# Swapping side chains on a nanobody against ribosomal protein bL21

The starting design is a 118-residue nanobody, modelled with its CDR3 loop lying along a strand of its target, large ribosomal subunit protein bL21 from Ferrimicrobium. Every structure here is a prediction, and every binding outcome is inferred from those structures rather than measured.

Target sequence: MYAVVDVGSKQAKVFEGRTVLVERIHALAGDEVSLRPVLFVDDDRVLARSDELARVTVRGEIVDEVKGTKVIGFRYKSKANERKHFGHRQKYTRVKITSIVAE

Starting design: EVQLQASGGGLVQPGGSLRLSCAASGITVSDRRTSWYRQAPGKQREVVATILSDGITYYQDSVEGRFTISRDMAKNTVYLQMNSLKPEDTAVYFCNAYRDGYLSRIYWGQGTQVTVSS

The predicted pose of the binder on its target:
Amino acid sequence: MYAVVDVGSKQAKVFEGRTVLVERIHALAGDEVSLRPVLFVDDDRVLARSDELARVTVRGEIVDEVKGTKVIGFRYKSKANERKHFGHRQKYTRVKITSIVAE
Amino acid sequence: EVQLQASGGGLVQPGGSLRLSCAASGITVSDRRTSWYRQAPGKQREVVATILSDGITYYQDSVEGRFTISRDMAKNTVYLQMNSLKPEDTAVYFCNAYRDGYLSRIYWGQGTQVTVSS
């Protein structure tokens, strides 16, 4: 049994008891959160329509904040910034998946 | 400060009725999914009824036709009307609320005890 959830700009396959990284949110460690499912799979049961997924809940617990790899980017739409590089470290929130339930 | 206050529990005979209330402050119920859960001694917490932000409702099979979830936007409160109560409905009842969005914090109320005994 697993679900696929939104984690910001992408999707992730999740299982109960495992962790996932999501785009940073302002929440405290131990806070419980819901994650939006886009697919649920349990053996022969596959739920993908929005009316089916409304009965699917994916719950997780905030673990900590994680800094990702430094990203180097250029603004190619603006010639004034073409040679300017910027660096930032993408921040993520680590979430432990505590429950995946289809009603 | 966000609070969900669950109330309305009590002792009732089989076949009786109770109405649980989940009063919210610091958040609005109109744009959130709200559910009632119950937990009997030694059992896992299970969902009983859900009302989505758009008003669509879902029920556990064992309570469908007996329980009704509803909300009052003016009072910022979600209700669970429980009719035809059975001893099997004895549990601590909890409400929660969260947005149906990408990722949302879940808020939980304190439990309210419902006891159905002859």
């Amino acid at each position: 049994m697993y679900a696929v959830v939104d984690v910001g700009s992408k999707q992730a396959k999740v299982f109960e008891g495992r962790t996932v990284l999501v785009e940073r949110i302002h929440a405290l460690a131990g806070d419980e959160v819901s994650l939006r499912p886009v697919l649920f799979v349990d053996d022969d049961r596959v739920l993908a329509r929005s009316d089916e997924l409304a009965r699917v809940t994916v719950r997780g617990e905030i673990v900590d904040e994680v800094k990702g790899t430094k990203v180097i980017g250029f603004r190619y739409k603006s010639k004034a910034n073409e040679r300017k590089h910027f660096g930032h470290r993408q921040k993520y929130t680590r979430v432990k998946i505590t429950s995946i339930v289809a009603e | 400060e966000v609070q969900l206050q669950a109330s309305g529990g009590g002792l009732v005979q089989p076949g009786g009725s109770l109405r649980l209330s989940c009063a919210a402050s610091g958040i609005t119920v109109s744009d959130r999914r709200t559910s009632w859960y119950r937990q009997a001694p030694g059992k896992q917490r299970e969902v009983v009824a859900t009302i989505l932000s758009d008003g669509i409702t879902y029920y556990q099979d064992s309570v469908e036709g007996r329980f009704t979830i509803s909300r009052d936007m003016a009072k910022n409160t979600v209700y669970l009307q429980m009719n035809s109560l059975k001893p099997e409905d004895t549990a601590v009842y909890f409400c929660n609320a969260y947005r149906d969005g990408y990722l949302s914090r879940i808020y939980w109320g304190q439990g309210t005890q419902v006891t159905v005994s002859s």

Numbering runs sequentially along each chain, without an antibody scheme.

In CDR3, binder Tyr102, Ser104 and Ile106 form backbone hydrogen bonds with target Arg36, Ser34 and Glu32, much like neighbouring strands in a sheet. Between them, binder Leu103 rests on a hydrophobic patch made of target Val22, Ile25 and Val33, and binder Arg105 forms a salt bridge with target Asp31. Elsewhere, binder Arg33 in CDR1 and Tyr58 in CDR2 meet a target helix carrying Ala54 and Arg55.

Each round makes one or more swaps in the current lead, the best design so far, which at first is the starting design.

## Round 1: R105G

Q: What is the expected binding outcome of R105G?

A: Probably much diminished binding. Glycine removes the CDR3 side chain that pairs with target Asp31, and the variant cannot be placed reliably on the target. Besides losing a charge, it gains flexibility, which may loosen the backbone pairing on either side.

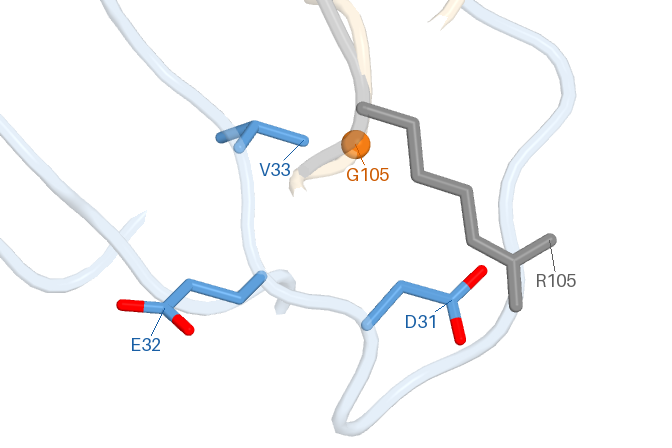
R105G laid onto the earlier pose, with the old side chain in gray, the new residue in orange and target Asp31, Glu32 and Val33 in blue. The close-ups each come from a single predicted structure, whose polar contacts are dashed; only those that persist from model to model count as bonds in the text.

## Round 2: L103P

Q: Is the interaction with the target likely to be reinforced by L103P?

A: No, likely undermined. Proline keeps leucine's contacts with target Val22 and Ile25 but trades Val33 for Leu35. Next door, binder Tyr102 loses its hold on target Asp6 and Val7, suggesting that proline's rigid ring distorts the loop.

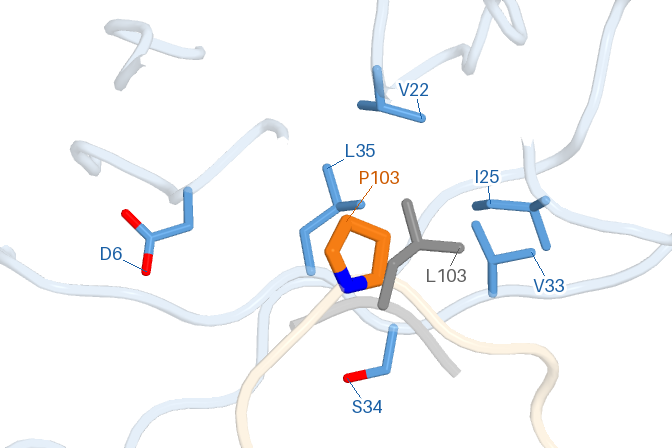
L103P beside target Val22, Ile25, Val33 and Leu35.

## Round 3: R99F

Q: Any predicted binding penalty from R99F?

A: Yes, a penalty. At this CDR3 position, arginine and phenylalanine both only graze target Ser34, and binder Trp108 even gains packing against target Glu32. The contacts do not explain the decline.

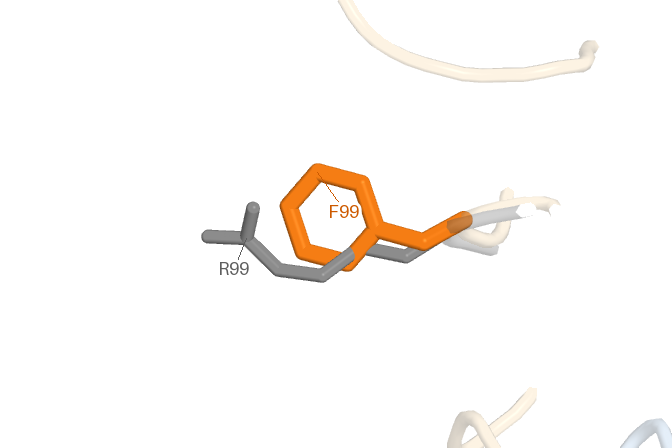
R99F, with no target residue near enough to draw.

## Round 4: Y98R

Q: Were the binder to carry Y98R, how would it fare against the target?

A: Likely worse than the current lead. Both side chains reach from CDR3 to target Ser34. Binder Tyr59 gains a backbone hydrogen bond to target Arg55, while binder Tyr102 loses its bond to target Val7. A flat ring may suit this strand surface better than a flexible, charged chain.

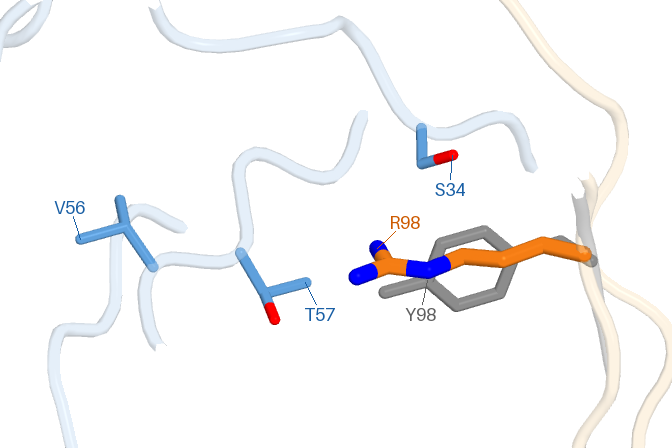
Y98R near target Ser34, Val56 and Thr57.

## Round 5: Y58K, Y98P and L103F

Q: What is the expected binding outcome of Y58K, Y98P and L103F together?

A: Probably greatly diminished binding, with no dependable pose. Lysine brings positive charge toward target Arg55, proline removes the ring on target Ser34, and phenylalanine adds bulk at the hydrophobic patch. Any of these could contribute.

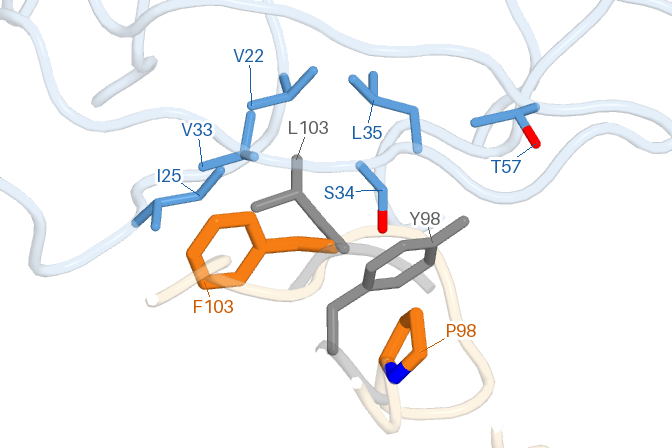
L103F and Y98P with target Val22, Ile25, Val33, Ser34 and Thr57.

## Round 6: R105P

Q: Is R105P likely to reinforce the interaction?

A: No, it likely undermines it. The salt bridge to target Asp31 disappears, and proline only brushes target Glu32 and Val33. Like glycine, proline is a poor strand former, so the cost may come from the backbone.

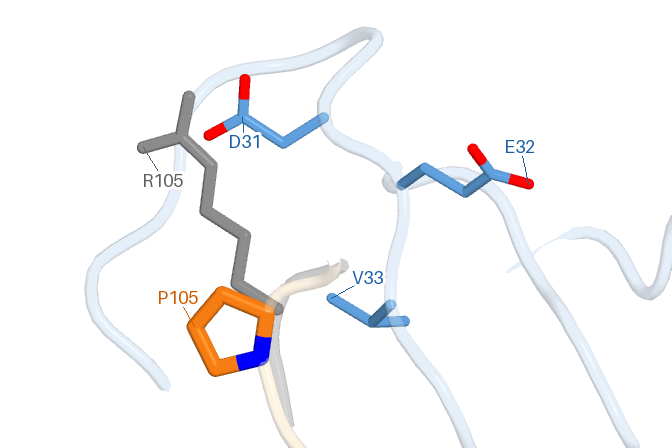
R105P opposite target Asp31, Glu32 and Val33.

## Round 7: Y102R

Q: Any predicted binding penalty from Y102R?

A: None, and no bonus either, so the swap is not kept. Tyrosine lies against target Asp6, Val7 and Gly8 and hydrogen bonds to the backbones of target Val7, Gly8, Glu23 and Arg36. Arginine merely skims target Ser34 and Arg36. The contacts leave it unclear why losing so much costs so little.

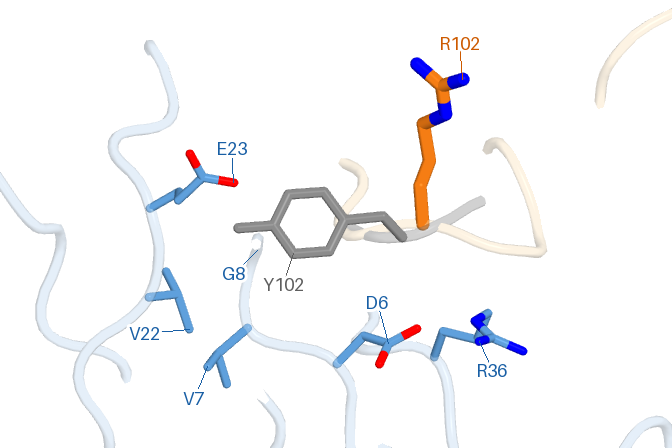
Y102R among target Asp6, Val7, Gly8, Glu23 and Arg36.

## Round 8: D100G, Y102H and I106V

Q: Were the binder to carry D100G, Y102H and I106V, how would it fare?

A: Likely far worse than the current lead, and its placement becomes uncertain. Binder Asp100 hardly reaches target Arg36, but glycine there could loosen CDR3. Histidine shrinks the ring beside the target's Val7 loop, and valine shortens a side chain that covers target Glu32, Val33, Ser34 and Arg59. Their effects cannot be separated.

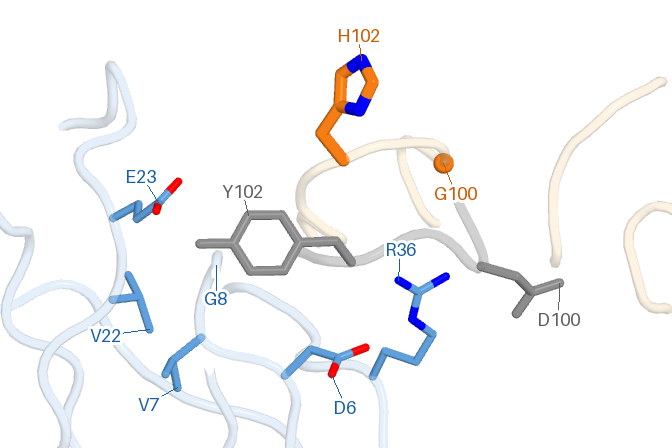
Y102H and D100G laid onto the earlier pose, near target Asp6, Val7, Gly8 and Arg36.

## Round 9: R33V, Y58Q and Y102H

Q: What binding outcome is expected from R33V, Y58Q and Y102H?

A: Probably a steep loss. No trustworthy pose emerges. Alongside the histidine in CDR3, these swaps remove both the arginine that bonds to target Ala54 and the ring that leans on target Ala54 and Arg55. A weakened grip on the helix is one plausible cause.

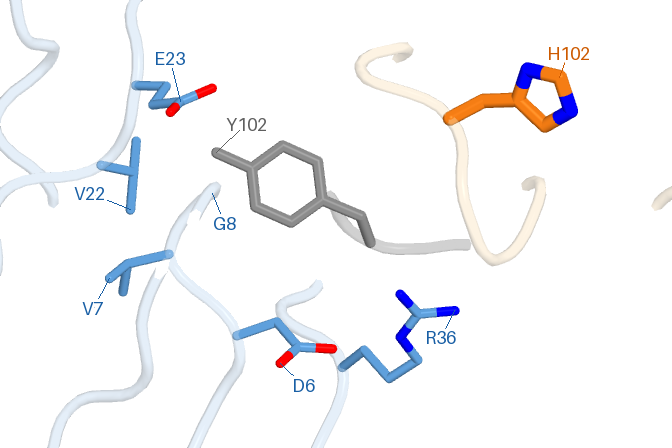
Y102H laid onto the earlier pose, beside target Asp6, Val7, Gly8 and Glu23.

## Round 10: Y58M, Y102H and S104L

Q: Is the interaction likely to be reinforced by Y58M, Y102H and S104L?

A: No, likely badly undermined, with no reliable bound arrangement. Methionine replaces the ring at the target helix, and leucine may crowd the pairing with target Ser34. Y102H appears again, but it has not been tested alone and cannot take the blame.

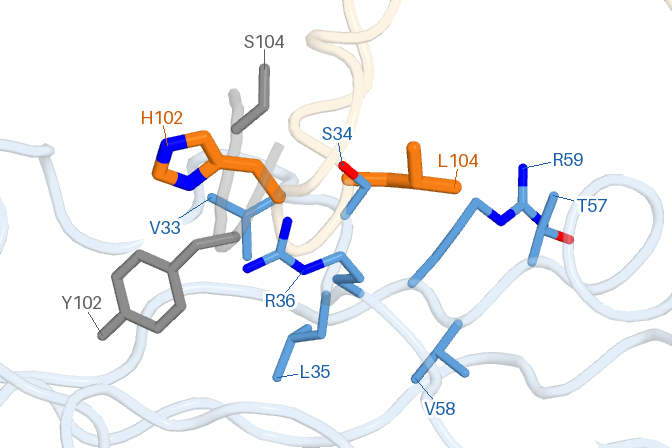
Y102H and S104L laid onto the earlier pose, with target Ser34, Arg36, Thr57 and Arg59.

## Round 11: Y58I

Q: Is any binding penalty expected from Y58I?

A: None, but no bonus, and tyrosine stays. Isoleucine keeps the contact with target Arg55 and exchanges target Ala54 for Glu103, which also gains a hydrogen bond from binder Thr50. A sizeable hydrophobic group can apparently stand in for the ring.

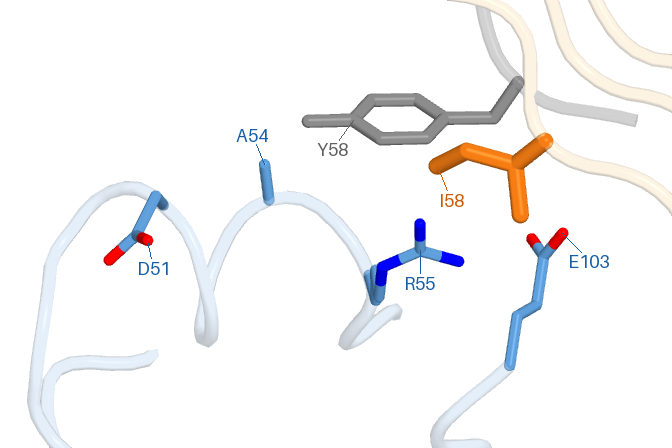
Y58I near target Ala54, Arg55 and Glu103.

## Round 12: Y58A

Q: How would the binder fare if it carried Y58A?

A: Likely far worse than the current lead. The prediction no longer settles on a pose. Alanine's methyl group is probably too short to cover target Ala54 and Arg55, and the contrast with isoleucine suggests that this position needs bulk.

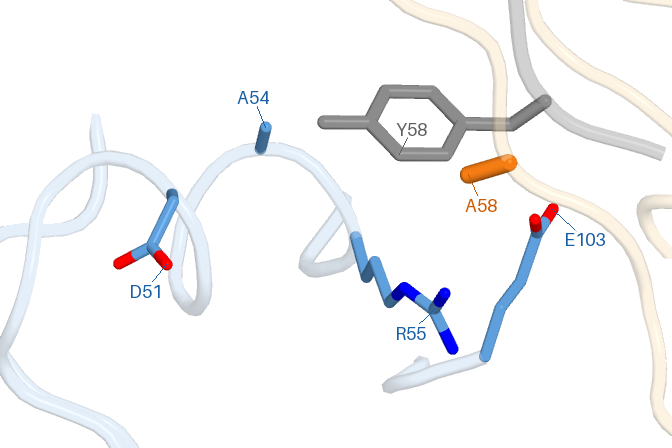
Y58A near target Asp51, Ala54, Arg55 and Glu103.

## Round 13: R105I

Q: What is the expected binding outcome of R105I?

A: Probably improved binding, and this variant becomes the current lead. Isoleucine gives up the salt bridge and only lightly touches target Ala27, Asp31, Glu32 and Val33, so contacts alone do not explain the gain. Backbone preference might: isoleucine branches at its first side-chain carbon, and such beta-branched residues favor extended strands, unlike glycine and proline.

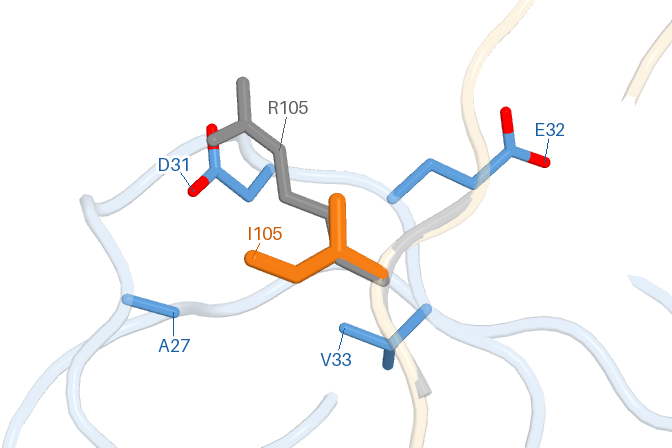
R105I beside target Ala27, Asp31, Glu32 and Val33.

## Round 14: S104G

Q: Is the interaction likely to be reinforced by S104G?

A: No, likely left as is, so serine remains. The hydrogen bond to target Ser34 runs between backbones, and glycine preserves it. Binder Tyr37 newly engages target Arg59 and binder Tyr102 reaches target Val22, without a net predicted benefit.

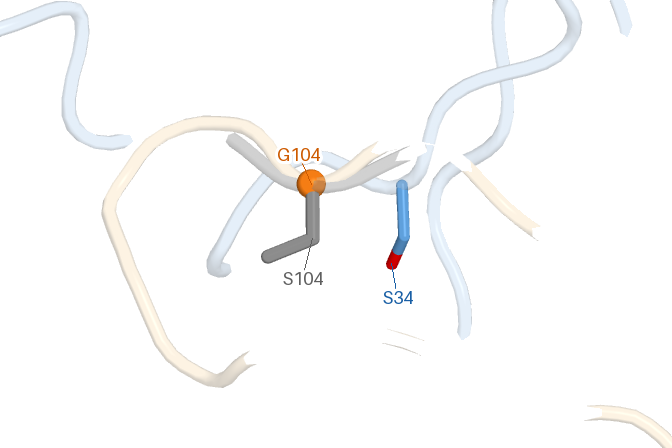
S104G across from target Ser34.

## Round 15: R33V

Q: Any predicted binding penalty from R33V alone?

A: Yes, a large one. Binder Arg33 reaches from CDR1 to hydrogen bond with the backbone of target Ala54, whereas valine makes no consistent contact. It has neither the length nor a side-chain donor, which probably explains the loss.

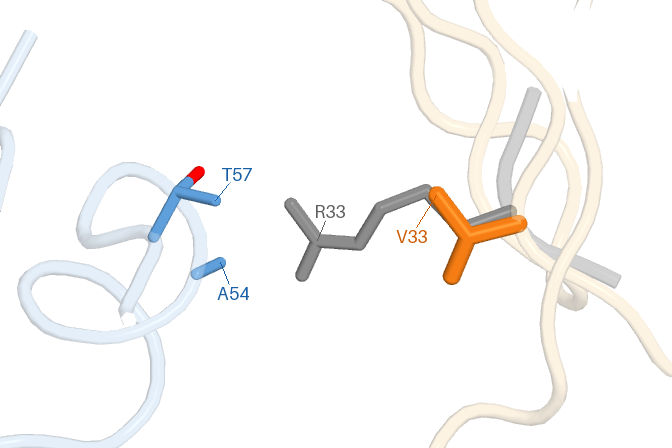
R33V near target Ala54 and Thr57.

## Round 16: R33S

Q: Were the binder to carry R33S, how would it fare?

A: Likely far worse than the current lead, with its position on the target unresolved. Serine can donate a hydrogen bond but is presumably too short to reach target Ala54 as arginine does. Polarity alone seems insufficient.

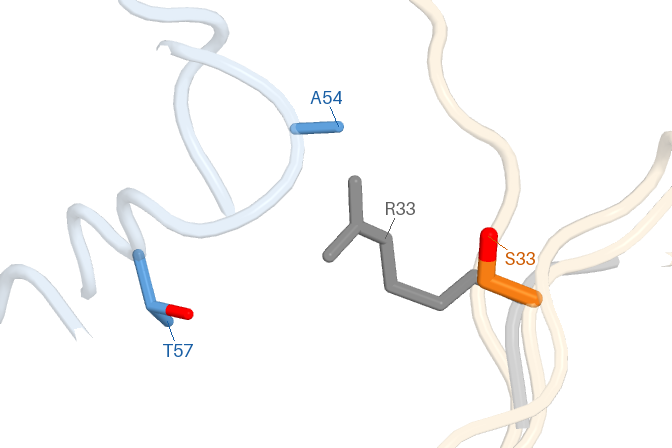
R33S near target Ala54 and Thr57.

## Round 17: L103I

Q: What binding outcome is expected from L103I?

A: Probably improved binding, and the swap joins R105I in the current lead. Isoleucine keeps leucine's contacts with target Val22, Ile25 and Val33 and adds target Leu35. The two side chains are the same size, so the gain plausibly comes from shape or from isoleucine's preference for strands.

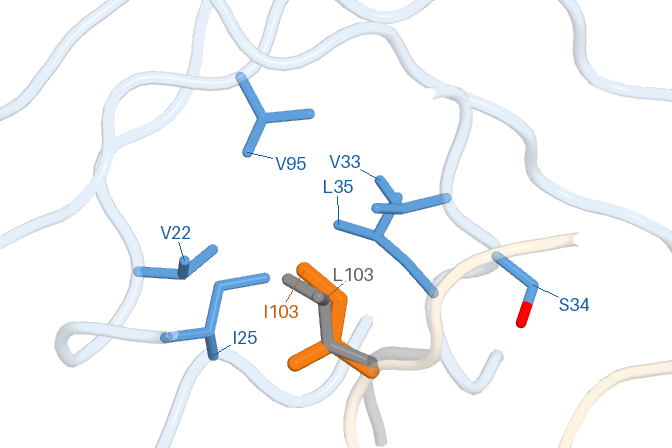
L103I among target Val22, Ile25, Val33 and Leu35.

## Round 18: Y58F, Y98F and Y102R

Q: Is the interaction likely to be reinforced by Y58F, Y98F and Y102R?

A: Yes, likely reinforced, and all three enter the current lead. Each phenylalanine drops a hydroxyl but keeps the ring and its contacts: binder Phe58 adds target Glu103, and binder Phe98 adds target Thr57. Binder Arg102 lets go of target Val7, retains Asp6, Gly8 and the Arg36 pairing, and forms a salt bridge with target Glu23 in place of tyrosine's bond to its backbone.

Elsewhere, binder Thr50 bonds to target Glu103 and binder Trp108 settles against target Arg59, while binder Tyr59 loses a backbone bond to target Arg55. Y102R alone is neutral in the starting design, and no single swap can claim this gain.

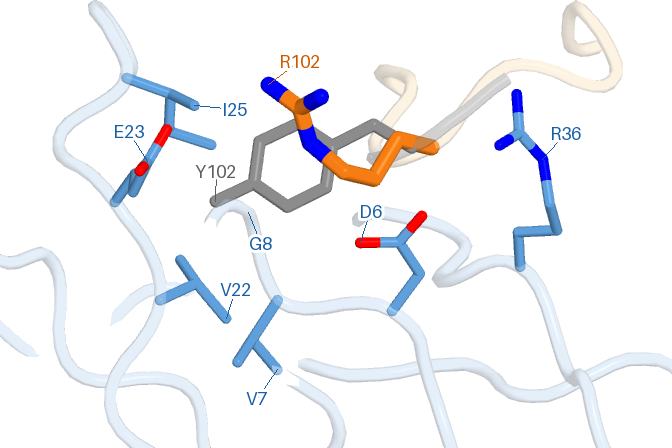
Y102R with target Asp6, Gly8, Glu23 and Arg36.

## Round 19: T50F

Q: Any predicted binding penalty from T50F?

A: Yes, a heavy one, so threonine stays. This CDR2 residue loses its hydrogen bond to target Glu103, and the new ring only grazes target Ala54 and Arg55. Binder Arg33 switches from target Ala54 to Thr57, binder Phe58 leaves target Ala54, and binder Phe98 leaves target Thr57. Although binder Ile105 gains packing on target Ala27, the added bulk appears to dislodge its neighbours at position 50's end of the interface.

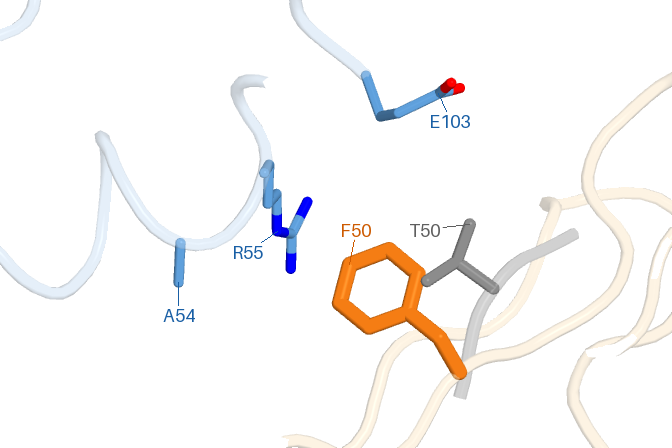
T50F beside target Ala54, Arg55 and Glu103.

## The final design

The best design is the lead from round 18, carrying Y58F, Y98F, Y102R, L103I and R105I. It is predicted to bind far better than the start, and its interface is modelled with confidence.

Final design: EVQLQASGGGLVQPGGSLRLSCAASGITVSDRRTSWYRQAPGKQREVVATILSDGITFYQDSVEGRFTISRDMAKNTVYLQMNSLKPEDTAVYFCNAFRDGRISIIYWGQGTQVTVSS

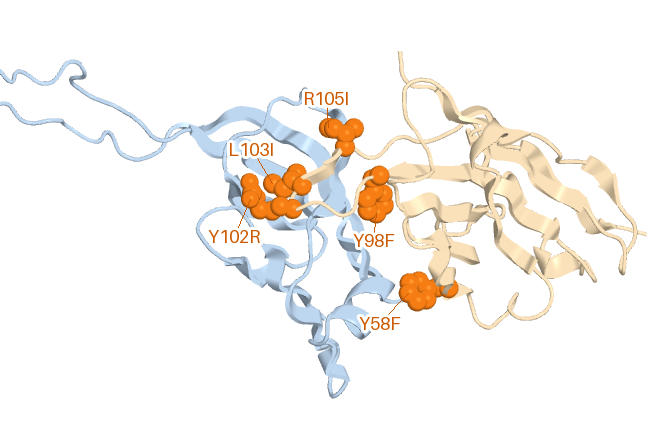
The final complex, with the target in pale blue, the binder in pale orange and side chains that differ from the start as orange spheres.

## What this target wants from a binder

The predictions favor an extended CDR3 whose backbone, at binder positions 102, 104 and 106, pairs with target Arg36, Ser34 and Glu32. Isoleucine is the best residue tried at binder position 103, on the hydrophobic patch, and at 105, where strand preference seems to outweigh a salt bridge. Binder position 102 accepts tyrosine or arginine, 104 accepts serine or glycine, and 98 fares best with an aromatic ring.

Around the target helix, the predictions favor binder Arg33 reaching the backbone of target Ala54, a substantial aromatic or branched hydrophobic side chain at binder position 58, and the small, polar binder Thr50 beside target Glu103.

They argue against proline at binder positions 103 and 105, glycine at 105, short side chains at 33 and 58, arginine at 98, and phenylalanine at 50 or 99.